Designing a minibinder for a DUF971 protein

The target was a DUF971 domain-containing protein from a Chloroflexota bacterium, and the sequence used may represent just one domain of it.

Target sequence: MMEITWEDGTRSTYSGEQLRWACPCAECRGEAGMAGRLSRVKSLSDAELKIRDVTLVGQYALQIAFESGHATGIYTFSLLRHLMT

The binding site combined the target's first strand, a largely hydrophobic patch on nearby strands, and part of a helix. The binder was a 70-residue miniprotein.

Starting sequence: MHVTITIRAEIIRDENGDLYLDEVIVMEFDDGRVTETPYLYRIDGLEEEEFQGPAARFALEALRDIRRRQ

Here is the predicted structure of the unmutated complex.
Amino acid sequence: MMEITWEDGTRSTYSGEQLRWACPCAECRGEAGMAGRLSRVKSLSDAELKIRDVTLVGQYALQIAFESGHATGIYTFSLLRHLMT
Amino acid sequence: MHVTITIRAEIIRDENGDLYLDEVIVMEFDDGRVTETPYLYRIDGLEEEEFQGPAARFALEALRDIRRRQ
Repeated sequence: MMEITWEDGTRSTYSGEQLRWACPCAECRGEAGMAGRLSRVKSLSDAELKIRDVTLVGQYALQIAFESGHATGIYTFSLLRHLMT
Repeated sequence: MHVTITIRAEIIRDENGDLYLDEVIVMEFDDGRVTETPYLYRIDGLEEEEFQGPAARFALEALRDIRRRQ
């Protein structure tokens, strides 16, 4: 579970599942003309859906590592605002 | 794991009238780690697409308000 309190006081919460399925990395998302890995699977293991660690990248993004070892996703704060529920 | 991230932002005007965004990202982890990462940068003269930090909207609104008064 990840929670962000933005500068205007609003709060966003993100489950490991939400973040895993939204991973922006090239492997998961695919490149132009090629389907990504996540479009080819129906479900993911529990380890793929659990956050292991979160690391700040500059001031613009978060790198999110999952218990499965998947850690290639760089989530910009702009992306995270668009994922808000 | 659980992590809580807090974004703080402030507009600072120096003696020359130049505008800065003072942006702080605080990360608190359930294992007890706490990190605080400050970033200060000049914002007058920047265009909307040049803002990429978590407080971009706050900074853009401040710039728009200032420009509107002139």

All structures and outcomes here were computed from models of the interface, and none was measured.

At the start, the binder's first strand paired with the target's through backbone hydrogen bonds from binder Val3, Ile5 and Ile7. Its second and third strands covered target Val54, Leu56 and Gln59, while a loop carrying binder Pro54 reached target Phe77 and Arg81. Each design made three replacements in the baseline, meaning the best binder up to that point.

1. His2Asn, Thr37Arg and Ala55Ser were expected to leave binding about as it was. On the binder's first strand, His2 had rested against target Met1, whereas asparagine hydrogen-bonded to that residue's backbone. Binder Arg37 still lay against target Leu56, plausibly through the hydrocarbon part of its side chain, and Ser55 kept the loop's contact with target Glu7. The starting design remained the baseline.

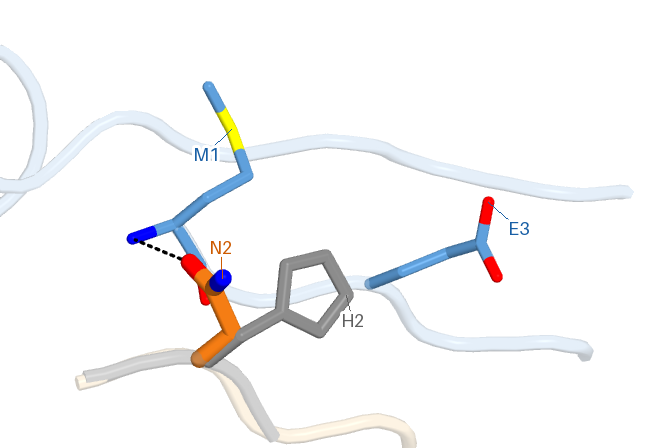
His2Asn near target Met1 and Glu3, with the old side chain in gray, the new one in orange and target residues in blue. Here and below, any dashes link polar atoms that lie close in one sampled model; some don't hold up in repeat predictions, and the text doesn't count them.

2. With Thr6Tyr, Ile25Tyr and Gln52Tyr, the target was predicted to be held more weakly. Binder Tyr6 made fuller contact with target Thr5, and Tyr25, on the second strand, added a hydrogen bond to the backbone of target Gln59. Binder Tyr52 only grazed target Tyr60, as glutamine had. Elsewhere, binder Phe29 and Phe58 lost their packing against target Val54 and Glu7, respectively, so accommodating the new rings may have disturbed the wider fit. The replacements were dropped.

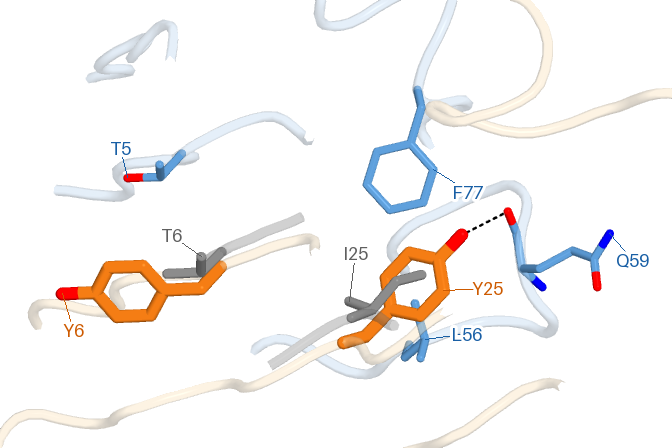
Ile25Tyr and Thr6Tyr with target Thr5, Leu56, Gln59 and Phe77.

3. Applied to the baseline, Met1Ser, Tyr39Phe and Arg57Pro favored predicted binding. In the binder's helix, Arg57 had made no lasting contact, but proline settled against target Arg81, and removing a positive charge near that arginine may also have helped. On the third strand, Phe39, lacking tyrosine's hydroxyl, extended its contact from target Gln59 to Leu56 and Gly58. Binder Ser1 gave up methionine's packing on target Ile51, Arg52 and Asp53, along with a backbone bond to Ile51. No single replacement could take the credit, and all three entered the new baseline.

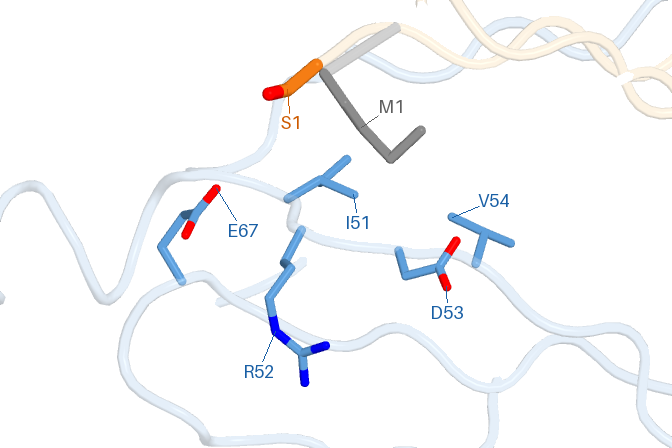
Met1Ser with target Ile51, Arg52, Asp53, Val54 and Glu67.

4. Thr4Val, Glu23Pro and Pro57Asp were expected to weaken binding greatly. Aspartate might seem a natural partner for target Arg81, yet it made no stable contact where proline had packed, and binder Pro54 lost its backbone hydrogen bond to the same arginine. Binder positions 4 and 23 had hardly touched the target, although a proline at 23 could have strained the second strand. The baseline was kept.

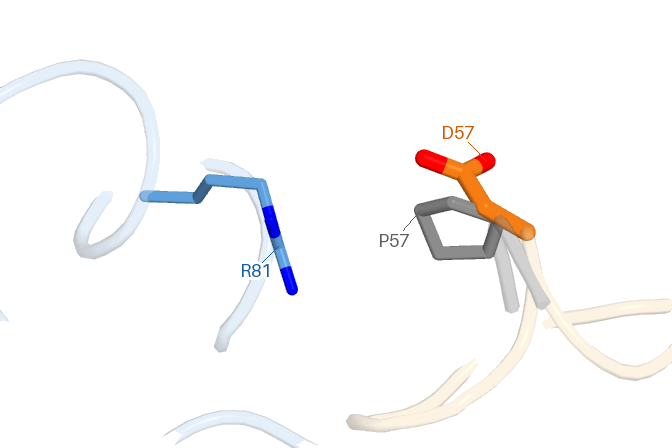
Pro57Asp with target Arg81.

5. Adopting His2Phe, Ile7Thr and Phe29Val was predicted to loosen the hold on the target. Binder Ile7 had leaned on target Trp6; threonine lost that contact while adding hydrogen bonds to the backbone of target Thr5 and Glu7. Those bonds may have been poor compensation for a nonpolar contact with an aromatic residue. Binder Phe2 met target Met1 much as histidine had, and Val29 lost a faint contact with target Asp53 and Val54. None was retained.

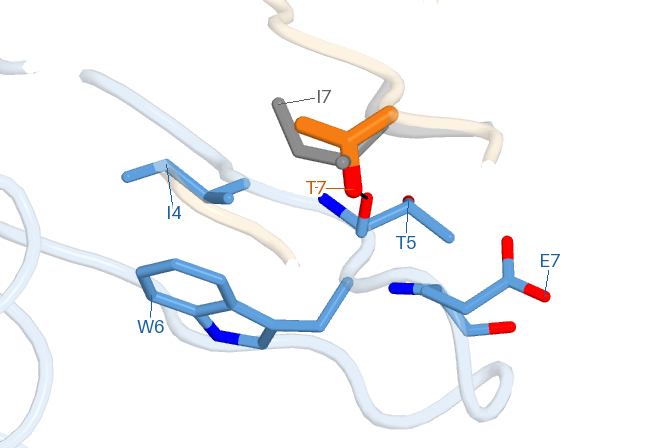
Ile7Thr with target Ile4, Thr5, Trp6 and Glu7.

6. Ser1Arg, Val3Lys and Ile25Trp strongly disfavored binding in the model. No reliable bound arrangement emerged, so only the old contacts offered clues. Binder Val3 had nestled against target Met2 and Val54, an unwelcoming place for a charge, and tryptophan may have been too large for the space Ile25 filled beside target Leu56 and Phe77. Binder Ser1 had supplied a backbone bond to target Met1. The design was discarded.

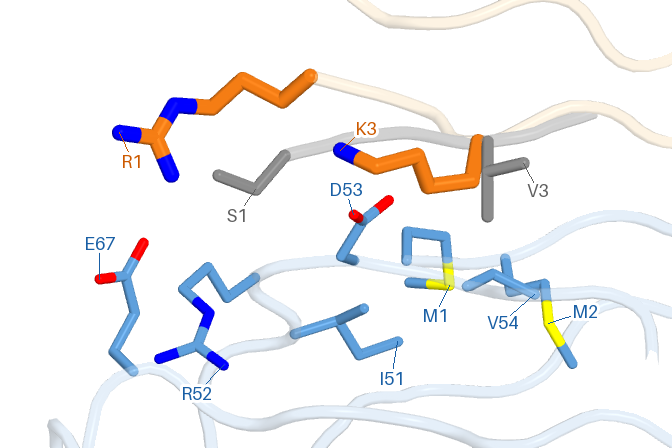
Val3Lys and Ser1Arg with target Met1, Met2, Ile51, Arg52, Asp53 and Val54.

7. Ile5Leu, Ile25Val and Phe29Met were expected to make little difference to binding. Binder Leu5 preserved both the strand pairing and the packing against target Met2, Ile4 and Leu62. The shorter binder Val25 kept target Leu56 but no longer reached Phe77, while binder Met29 made closer contact with target Asp53. These positions appeared to tolerate modest hydrophobic exchanges, and the baseline stood.

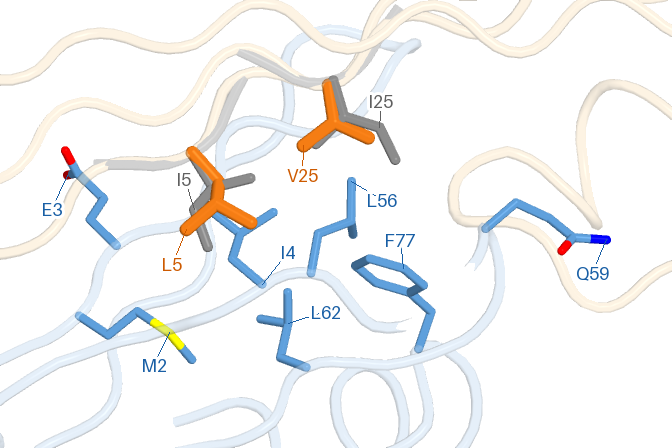
Ile5Leu and Ile25Val with target Met2, Ile4, Leu56, Leu62 and Phe77.

8. With Ser1Gly, Glu28Asp and Thr37Arg, the target was predicted to be held about as tightly as before. Binder Ser1 had bonded to target Met1 through its backbone, which glycine could also do. Neither acid at binder position 28 engaged the target, and Arg37 again took over threonine's contact with target Leu56. Nothing was carried forward.

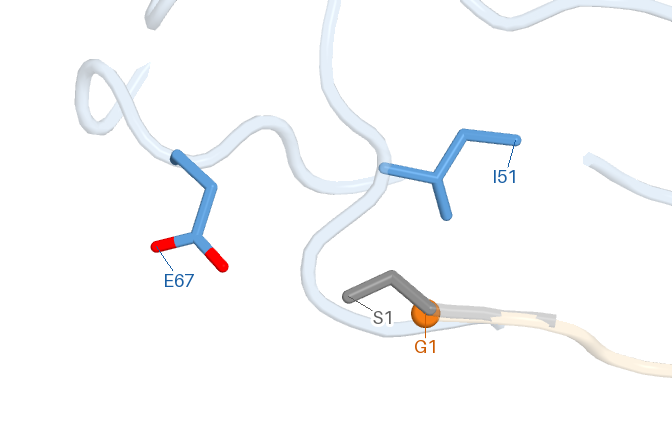
Ser1Gly with target Ile51 and Glu67.

9. Applied to the baseline, Ala9Leu, Ala55Lys and Phe58Tyr disfavored computed binding. Binder Leu9 reached target Glu7 more fully, and Lys55 left that residue for a hydrogen bond to the backbone of target Gln59. Binder Tyr58 added contacts with target Asp8 and Arg81, including a hydrogen bond to the arginine. However, binder Pro54 and Pro57 both lost their interactions with target Arg81, suggesting that the new contacts displaced more useful ones. The baseline did not change.

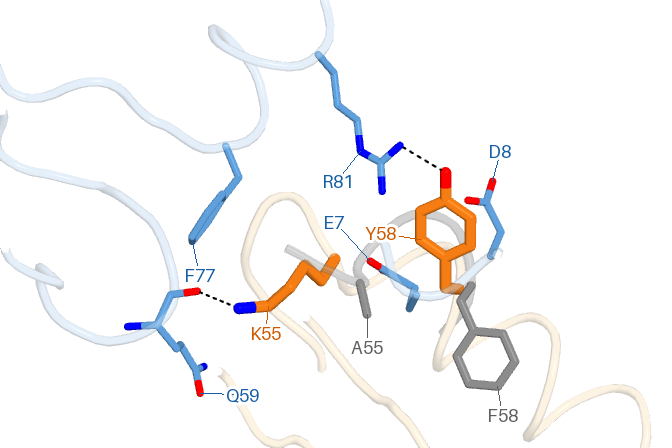
Phe58Tyr and Ala55Lys with target Glu7, Asp8, Gln59, Phe77 and Arg81.

10. Ile7Ala, Phe29Gln and Pro57Ala were expected to weaken binding sharply. Binder Ala7 maintained the strand pairing but lost target Trp6, and binder Ala57 lost target Arg81. Binder Gln29 gained a hydrogen bond to the backbone of target Val54, apparently too little to offset the missing packing. The design was set aside.

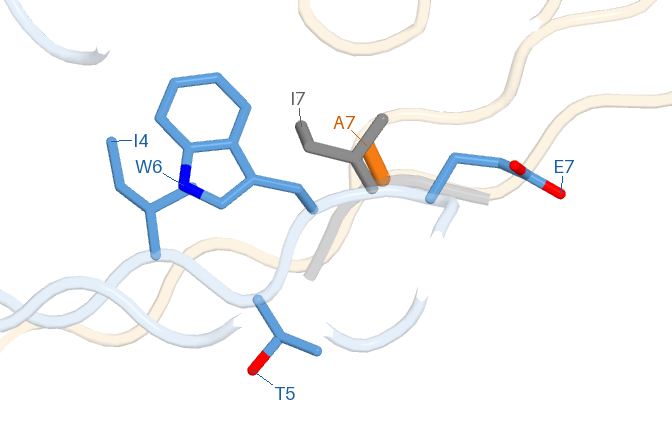
Ile7Ala with target Ile4, Thr5, Trp6 and Glu7.

11. Adopting Val3Ile, Met27Leu and Pro54Tyr was predicted to leave the target more weakly held. Binder Ile3 kept target Val54 but exchanged target Met2 for Ile51, while binder Leu27 touched Val54 as methionine had. In the loop, Tyr54 retained the backbone bond to target Arg81 but lost proline's packing against Phe77, and neighboring binder Ala55 came away from target Glu7. Proline's compact, rigid ring may have suited this loop better, though its effect was not isolated. All three were dropped.

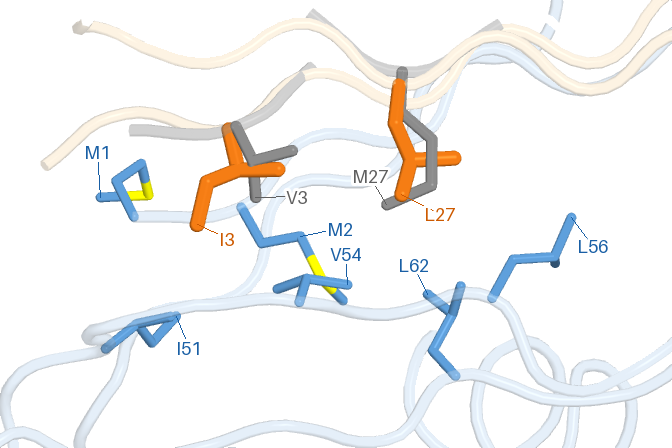
Val3Ile and Met27Leu with target Met2, Ile51, Val54, Leu56 and Leu62.

12. Applied to the baseline, His2Asn, Val26Arg and Gln52Leu favored modelled binding. Binder Asn2 traded histidine's packing on target Met1 for a hydrogen bond to its backbone, and the backbone bond from binder Ser1 moved from target Met1 to Ile51. Binder position 26 stayed out of contact, and Leu52 only brushed target Gln59 and Tyr60, as glutamine had. The contacts did not clearly explain the gain, especially since His2Asn had also appeared in the neutral first design. All three joined the baseline.

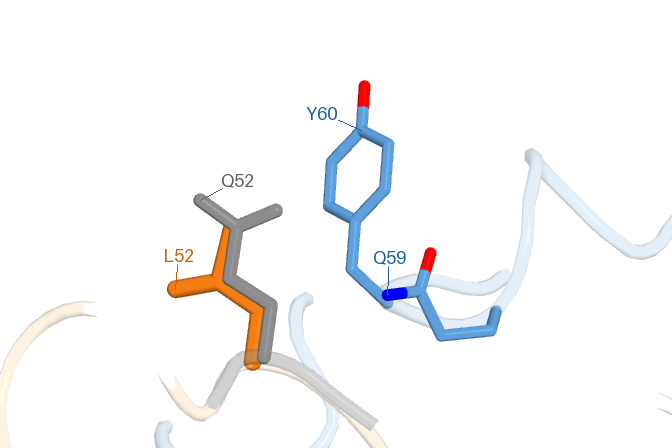
Gln52Leu with target Gln59 and Tyr60.

13. Phe29Tyr, Pro54Ser and Phe58Tyr were expected to weaken binding severely. The binder's new tyrosines formed hydrogen bonds with target Val54 and Glu7, but Ser54 barely reached target Phe77 and lost the bond to Arg81. Binder Ile5 also lost target Leu62, and binder Ala55 lost target Glu7. A more flexible loop may have unsettled the interface beyond the replacement itself. The baseline was retained.

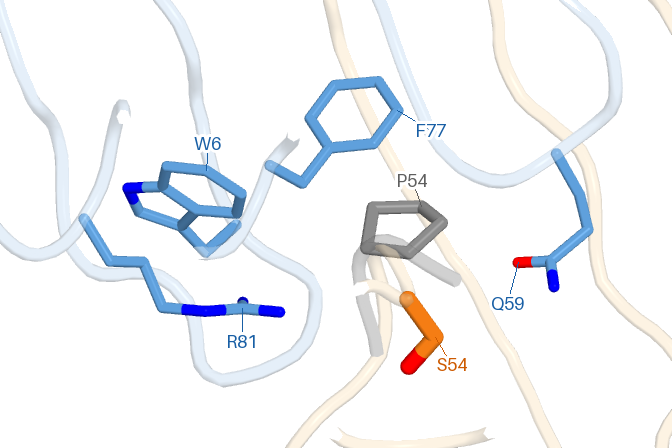
Pro54Ser with target Trp6, Gln59, Phe77 and Arg81.

14. With Ser1Met, Asn2Ser and Pro57Arg, the predicted hold on the target was weaker. The restored methionine regained packing against target Ile51 and Arg52, but binder Ser2 lost asparagine's hydrogen bond to target Met1. Binder Arg57 put a positive charge close to target Arg81, so repulsion probably replaced proline's snug contact. These replacements were not kept.

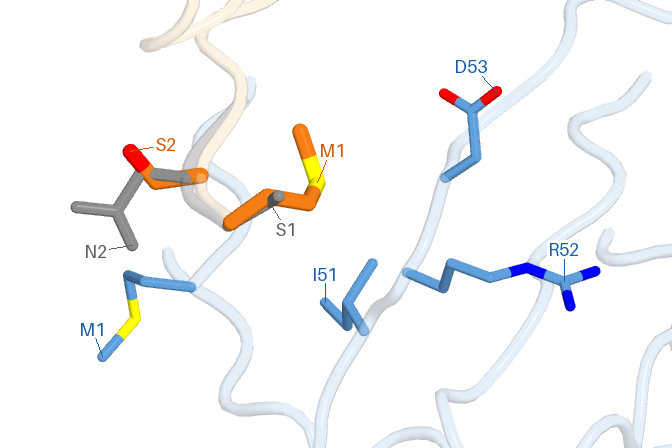
Ser1Met and Asn2Ser with target Met1, Ile51, Arg52 and Asp53.

15. Applied to the baseline, Ile7Val, Thr37Arg and Leu40Phe were roughly neutral for predicted binding. Unlike threonine and alanine, valine at binder position 7 preserved the contact with target Trp6. Valine and threonine have similar shapes, which suggested that nonpolar character mattered here as well as size. Binder Arg37 stayed against target Leu56, and position 40 remained out of contact. The baseline stayed as it was.

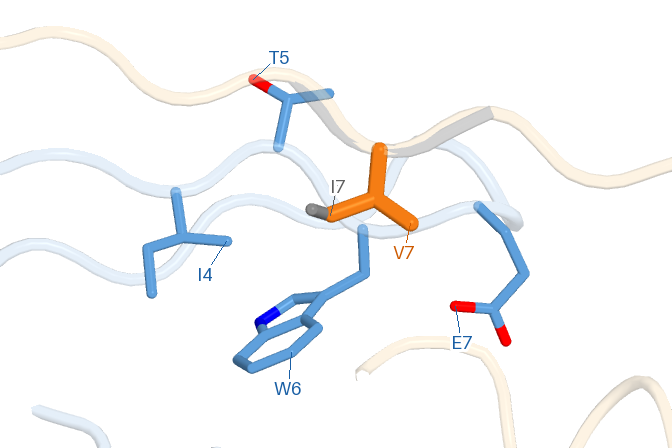
Ile7Val with target Ile4, Thr5, Trp6 and Glu7.

16. Ser1Glu, Tyr41Gln and Pro57Tyr were expected to weaken binding by a wide margin. Binder Glu1 kept the backbone bond to target Ile51 and added packing against Arg52, while binder Gln41 lost a glancing contact with target Gln59. Binder Tyr57 found no lasting partner, making the loss of proline's contact with target Arg81 a likely contributor. The design was not adopted.

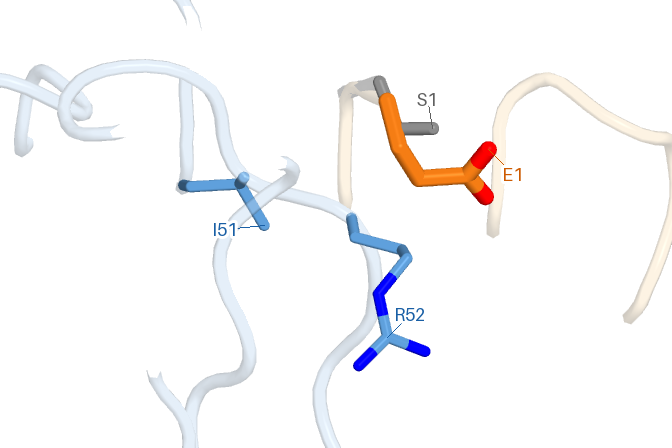
Ser1Glu with target Ile51 and Arg52.

The best binder overall was design 12, which combined Met1Ser, Tyr39Phe and Arg57Pro with His2Asn, Val26Arg and Gln52Leu. It was predicted to bind better than the start, and its interface was modelled with confidence.

Final sequence: SNVTITIRAEIIRDENGDLYLDEVIRMEFDDGRVTETPFLYRIDGLEEEEFLGPAAPFALEALRDIRRRQ

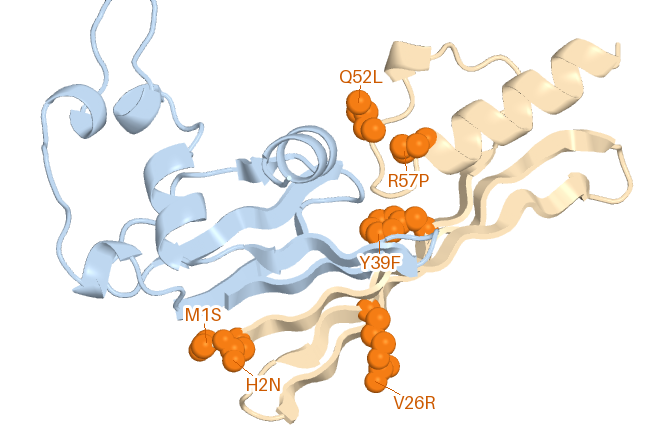
The final complex, with the target in pale blue, the binder in pale orange and side chains that differ from the start as orange spheres.

Because replacements always came in groups, the lessons for individual positions remained inferences. The predictions favored a binder strand paired with the target's first strand and carrying medium-sized nonpolar side chains: valine at 3 against target Met2 and Val54, isoleucine or leucine at 5 against target Met2, Ile4 and Leu62, and isoleucine or valine at 7 against target Trp6. Beside it, binder Ile25, Met27 and Phe39 covered the patch around target Val54 and Leu56, and binder Arg33 formed a salt bridge with target Asp53. Binder position 1 could be small, and position 37 accepted threonine or arginine.

At the target's helix, the predictions favored prolines at binder positions 54 and 57, meeting target Phe77 and Arg81; every design that removed either fared worse. They also argued against a charge at binder position 3 or 57, a polar or very small residue at 7, and a large aromatic ring at 25. Extra hydrogen bonds repeatedly failed to rescue designs that had lost close packing, so the models favored preserving that packing first.